A minibinder against a Paraburkholderia nuclear transport factor 2 family protein

The surface covered by the binder was largely helical, with a little strand and some adjoining loops, and it mixed hydrophobic side chains with polar and acidic ones. It belonged to a nuclear transport factor 2 family protein from Paraburkholderia, and the binder was a 70-residue minibinder. All the structures and binding outcomes described here were computed, and none was measured.

The target, which may be one domain of the full protein: MRLTIYRRFNVGIIGQQAVARAMRSTPRRRCSTTTVVIDSPSKRRRLTMSFTQTPTAAVEFVSKVYEAIDSMDEQGFANCLTENCTFVYANSDPVIGRANAAAASQSFLKLLAGIKHDLVNVWAFENVIVSQVSVTYTRKDGSTLTIPAATIWKLQDKLIDECRIYADTSPLFAG

The starting binder: MDVAKLSEGKKAALNIVTNGYQQAMAGIRNQLREARGLASPEERREVEREQRRKARKARRFFRNALRILQ

Computed backbone of the complex, before any changes:
Amino acid sequence: MRLTIYRRFNVGIIGQQAVARAMRSTPRRRCSTTTVVIDSPSKRRRLTMSFTQTPTAAVEFVSKVYEAIDSMDEQGFANCLTENCTFVYANSDPVIGRANAAAASQSFLKLLAGIKHDLVNVWAFENVIVSQVSVTYTRKDGSTLTIPAATIWKLQDKLIDECRIYADTSPLFAG
Amino acid sequence: MDVAKLSEGKKAALNIVTNGYQQAMAGIRNQLREARGLASPEERREVEREQRRKARKARRFFRNALRILQ
Repeated sequence: MRLTIYRRFNVGIIGQQAVARAMRSTPRRRCSTTTVVIDSPSKRRRLTMSFTQTPTAAVEFVSKVYEAIDSMDEQGFANCLTENCTFVYANSDPVIGRANAAAASQSFLKLLAGIKHDLVNVWAFENVIVSQVSVTYTRKDGSTLTIPAATIWKLQDKLIDECRIYADTSPLFAG
Repeated sequence: MDVAKLSEGKKAALNIVTNGYQQAMAGIRNQLREARGLASPEERREVEREQRRKARKARRFFRNALRILQ
């Protein structure tokens, strides 16, 4: 009933509430693998795409990175990064460099009592991994916030060369 | 706080916190603006109370972050 009241004033807030309610009442969709093959003589082999839900190696990689983050292991996280990696958290400016990204992550996490990533889905294509997670933040006063997040990981030589985190983090700061 | 004295990692963490705070405050301002269109004075007051509470929490989080990061 109250959803109608908000529809013309703030689509973002109405959208967040409606999506959260729909997600709680709707089972999580399973993704399936779809391969698109373009059958042309000179282009077929260059444009083969595969959409996979859960490649084992990608899940293992992302799980190891999240374990380092969740245990606040700055060096373990840094060891997953290329020297000149790009790290972007939500709407923040990019952080460039392994040491800078690891230090930024740890400096931010020290503002919390804890963080936990629960992996929901992983997709992989070539050197790109997309992870869907449920992130639980524990504030210093013991209160928690759980939000959905997505991360695009671009790898180079099995290390993270780009890590871009997409989430609405405003409830963490106001909530 | 003198931001120029912070390490690059702490500057980046401060950027993350500042942007999160600014986004939270922008949302609060938007909700207060939209509440003016509500017909019920009681509904308007309830939104205002909730948004003022959120603003206090956001300011507290930001102050604590400045203390921890220095």

At the outset, the binder's first helix lay against target residues including Tyr89, Asp93 and Phe108, while its second covered the target's Leu111 and Phe173. Each variant was made from the best design so far, the baseline, and compared with it.

For F61V, in the binder's second helix, the predicted outcome was a loss of affinity. Phe61 had rested against the target's Leu112 and Phe173, whereas valine reached only Phe173. The aromatic ring probably spanned this hydrophobic patch in a way that a smaller aliphatic group could not.

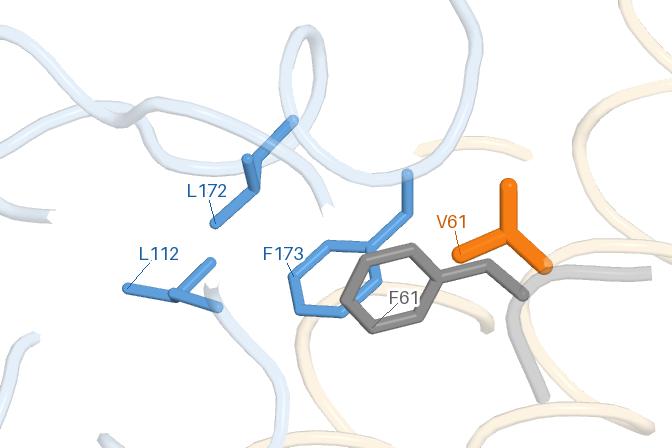
F61V beside target Leu112, Leu172 and Phe173, with the old side chain in gray, the new one in orange and the target's residues in blue. These views use one predicted model apiece and draw its polar contacts as dashes; the text follows the consensus of the predictions, so the two can differ.

N15S, on the binder's first helix, took predicted binding down from the baseline. Asn15 had nestled against the target's loop residue Asp93, hydrogen bonding to its backbone and side chain. Serine only grazed target Ser92, and was presumably too short to make those bonds.

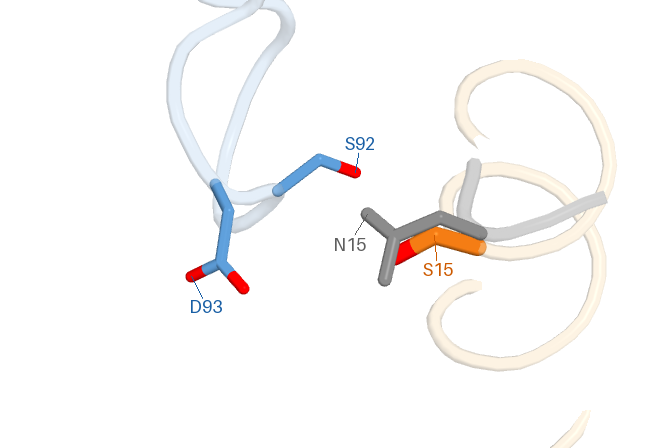
N15S with the target's Ser92 and Asp93.

With G27K in place, the binder was predicted to bind far better. Gly27, in the first helix, had made no lasting contact with the target. Lysine formed a salt bridge with target Asp168 and lay against target Ser170, to which it also hydrogen bonded. Binder Ala24 gained contact with that serine too, while binder Ala12 left target Ala104. A long, positive side chain apparently suited this unused acidic and polar spot, and replacing glycine may also have steadied the helix. This variant became the baseline.

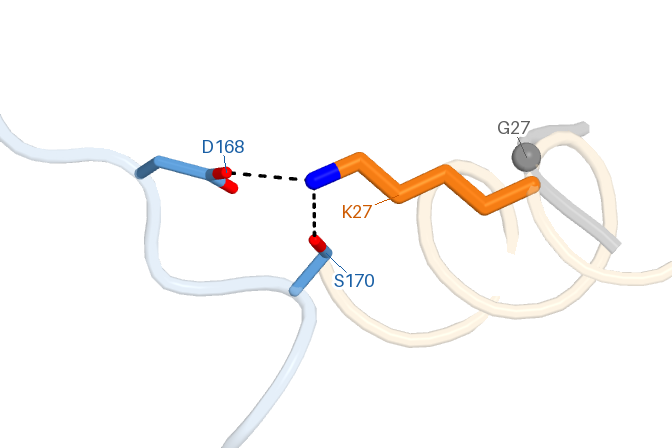
G27K with the target's Asp168 and Ser170.

Following A65G, the target was expected to be bound far more weakly than by the baseline. Ala65, in the binder's second helix, had sat against target Leu111, and the glycine variant could not be placed reliably on the target. Removing the methyl group probably cost both hydrophobic contact and helix stability.

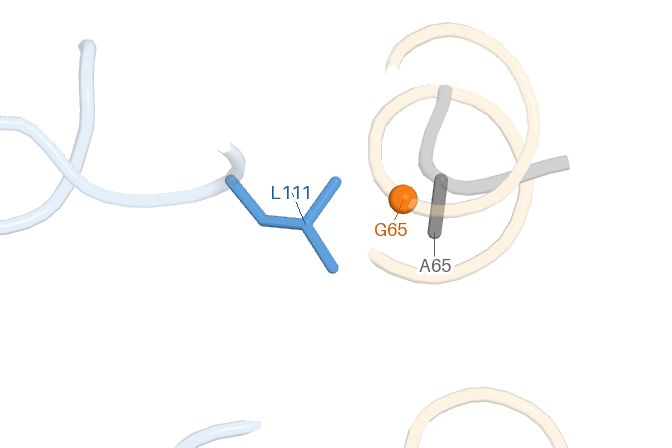
A65G laid onto the earlier design's pose, with the target's Leu111.

Relative to the baseline, K27L was modelled as binding far worse. The binder's Lys27 had engaged target Asp168 and Ser170, and with leucine no dependable binding arrangement emerged. Leucine favors helices but offers neither charge nor a side-chain hydrogen bond, which suggested that lysine had done more than stiffen the backbone.

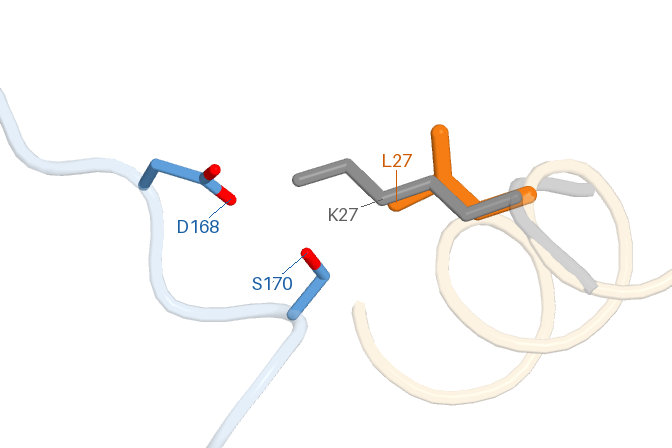
K27L superposed on the earlier design's pose, with the target's Asp168 and Ser170.

K27R, when placed in the baseline, seemed unfavorable to predicted binding. Arginine kept the salt bridge to target Asp168 and the hydrogen bond to target Ser170, but lost lysine's close packing against that serine. The penalty was smaller than with leucine, so charge probably supplied much of the benefit, with the slimmer lysine fitting better than a broad guanidinium group.

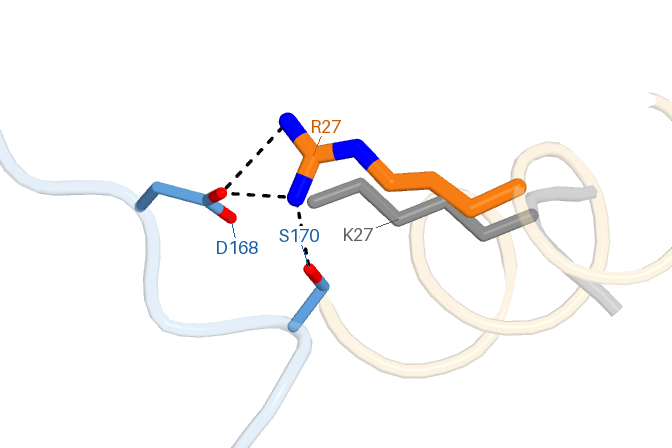
K27R with the target's Asp168 and Ser170.

For Y21M, in the binder's first helix, the prediction was a large loss of affinity. Tyr21 had only brushed target Phe173, and methionine made no persistent contact. The binder shifted, its Ala12 leaving target Val95 and its Lys57 leaving target Gly175. The direct contacts did not explain so large an effect, though the tyrosine may have supported the binder's own structure.

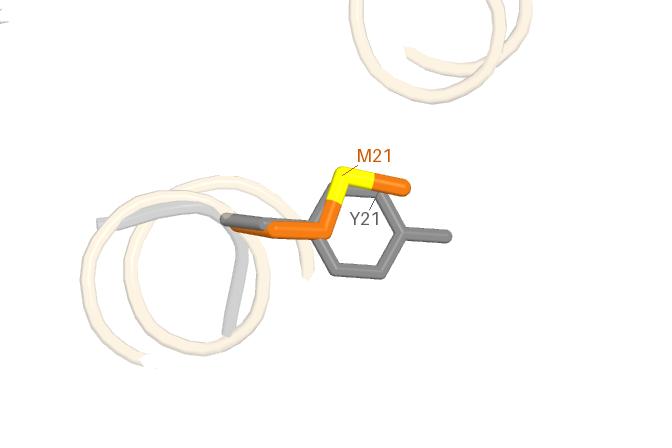
Y21M with the old binder laid onto the new pose and no target residue near enough to draw.

I16L on the binder sent computed binding far below the baseline. Like isoleucine, leucine at this first-helix position touched the target's Tyr89 and Phe108. Nearby, however, binder Asn15 lost its packing and side-chain hydrogen bond with target Asp93, and binder Ala12 lost target Val95. Moving the branch point along the side chain may have disturbed the fit of these neighbors.

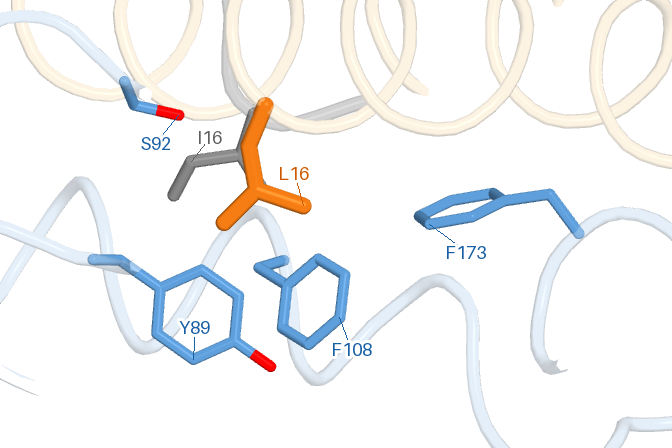
I16L among the target's Tyr89, Ser92, Phe108 and Phe173.

With F61L in place, the binder was expected to hold the target far less well. Leucine, like valine, kept target Phe173 and lost target Leu112, again pointing to a need for the ring's reach. Other contacts rearranged: binder Asn15 gained a hydrogen bond to target Ser92 but no longer pressed against Asp93, and binder Lys57 came near target Arg139, a potentially repulsive pairing.

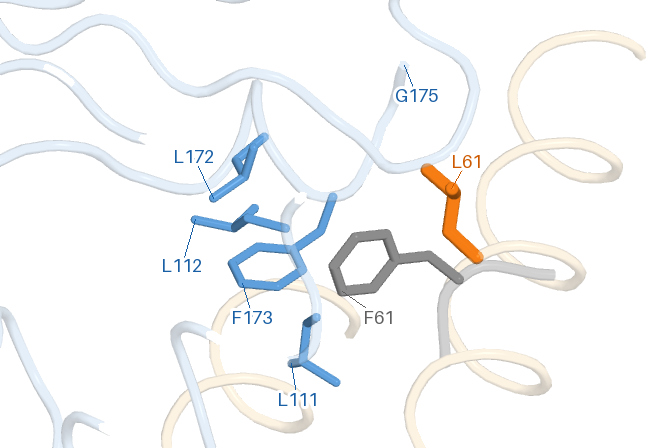
F61L with the target's Leu111, Leu112, Leu172, Phe173 and Gly175.

After A24I, in the binder's first helix, the target was predicted to be bound less well than by the baseline. Alanine had touched target Ser170, and isoleucine reached target Ala174 as well. But the binder moved, and although it gained some contacts, its Lys27 lost packing against Ser170, its Ala58 left Ala174, and its Asn15 lost a hydrogen bond to target Asp93. The extra bulk seemed to displace more useful interactions than it added.

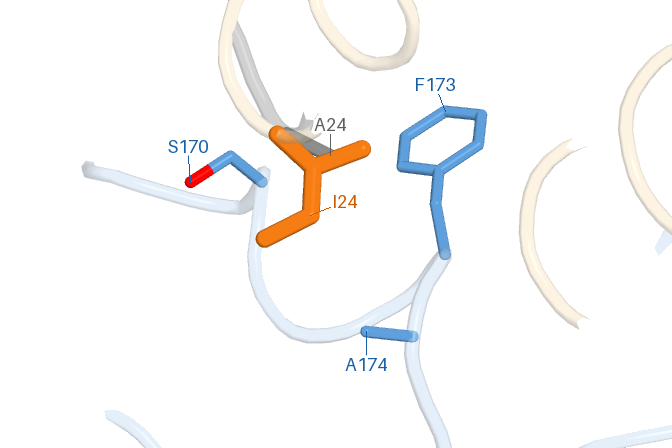
A24I with the target's Ser170, Phe173 and Ala174.

Compared with the baseline, A58K gave far weaker modelled binding. Ala58, in the binder's second helix, had lain against target Ala174, and the lysine variant had no trustworthy placement. There was probably too little room for a long side chain where the chains approached so closely.

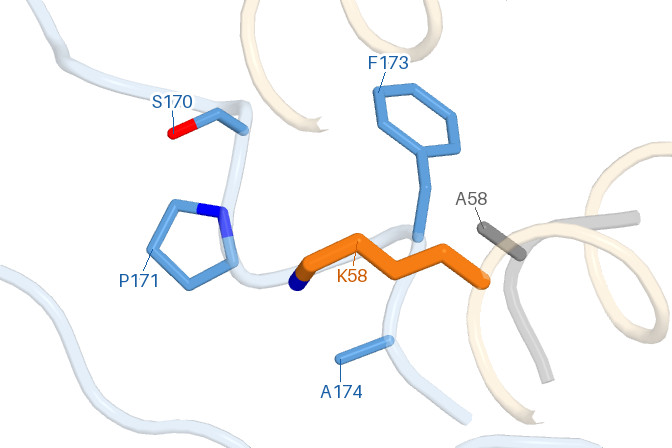
A58K with the target's Ser170, Pro171, Phe173 and Ala174.

Introduced into the baseline, A24L appeared to work against binding in the prediction. Leucine kept alanine's contact with target Ser170 and added target Phe173 and Ala174. Despite further new contacts elsewhere, binder Asn15 lost its packing and side-chain hydrogen bond with target Asp93, and binder Ala12 lost target Val95. As with isoleucine, filling more space here seemed to loosen another part of the interface.

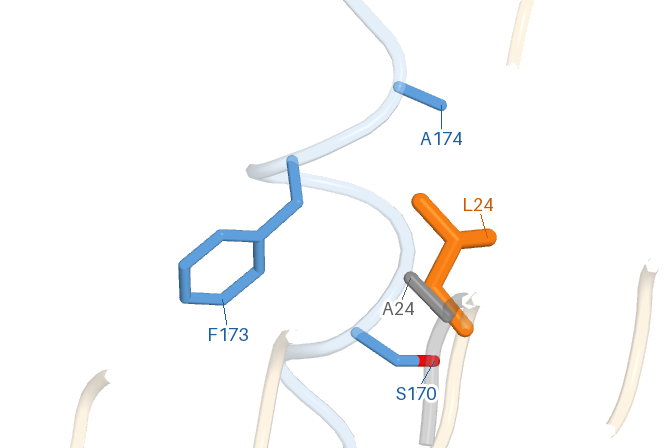
A24L with the target's Ser170, Phe173 and Ala174.

The computed outcome for K27I was a large drop in affinity. Isoleucine could not reproduce the binder lysine's polar interactions with target Asp168 and Ser170, and no convincing complex was obtained. This agreed with the leucine result in suggesting that a purely hydrophobic side chain was a poor match for the site.

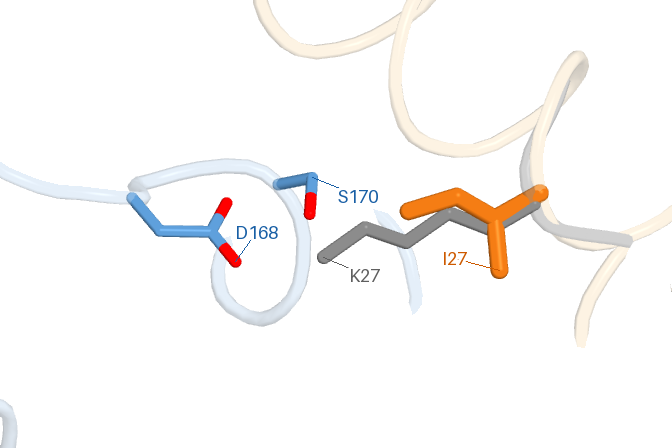
K27I laid onto the earlier design's pose, with the target's Asp168 and Ser170.

A58Y on the binder brought predicted binding sharply down from the baseline. Alanine had fitted against target Ala174, but with tyrosine the binder's position became uncertain. Since a charged and an aromatic substitution fared alike, size was the likeliest shared problem.

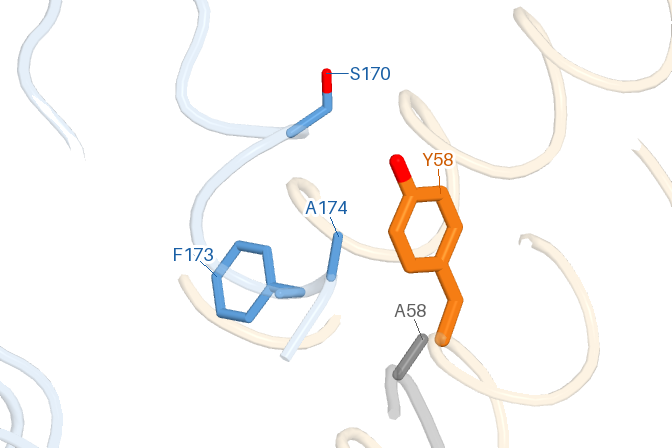
A58Y with the target's Ser170, Phe173 and Ala174.

With L69Y in place, near the end of the second helix, the binder was predicted to bind better. Tyrosine preserved leucine's contacts with target Ser107 and Leu111 and added a hydrogen bond to the Ser107 backbone. Elsewhere, binder Asn19 gained a hydrogen bond to target Ser92. The ring plausibly did leucine's hydrophobic job while the hydroxyl supplied a polar anchor, and the substitution was kept.

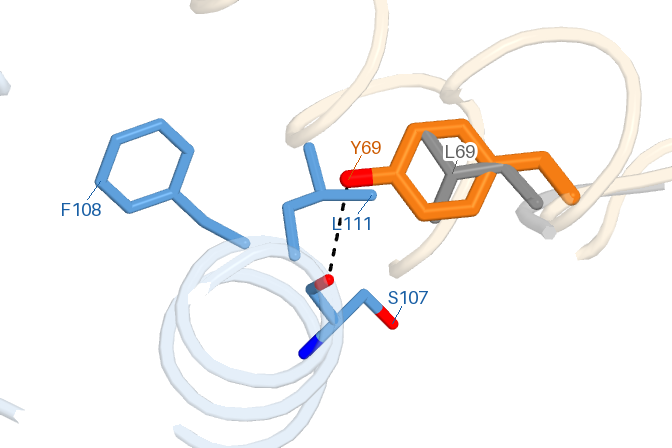
L69Y with the target's Ser107, Phe108 and Leu111.

The best design overall carried G27K and L69Y. Its interface was modelled with confidence, and its predicted binding was far better than that of the starting binder.

Its sequence: MDVAKLSEGKKAALNIVTNGYQQAMAKIRNQLREARGLASPEERREVEREQRRKARKARRFFRNALRIYQ

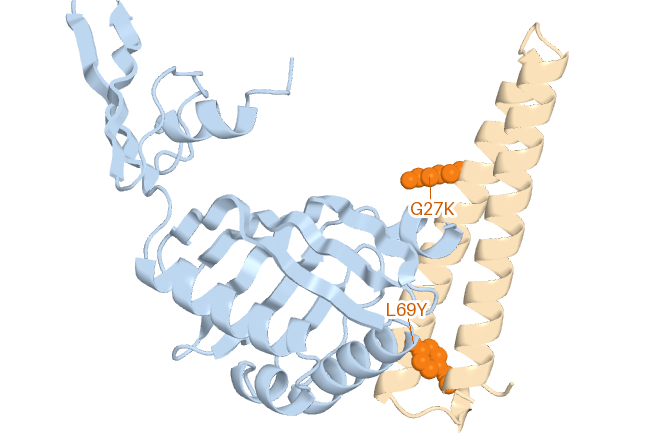
The whole final complex, with the target in pale blue, the binder in pale orange and the side chains that differ from the start as orange spheres.

Taken together, the predictions favored a closely fitted hydrophobic center with polar anchors around it. In the center, they preferred the binder's β-branched Ile16 against target Tyr89 and Phe108, its aromatic Phe61 between target Phe173 and the Leu111–Leu112 stretch, and its Ala65 against target Leu111. Around these, they favored binder Asn15 for hydrogen bonding to target Asp93, binder Lys27 for target Asp168 and Ser170, and binder Tyr69 for packing and hydrogen bonding at target Ser107. They also favored keeping the binder's Tyr21, despite its scant contact. The binder changes they argued against were bulk in place of alanine at 24 or 58, glycine at 65, smaller aliphatic residues at 61 and hydrophobic residues at 27. Even conservative swaps, such as leucine at 16 or arginine at 27, lowered predicted binding.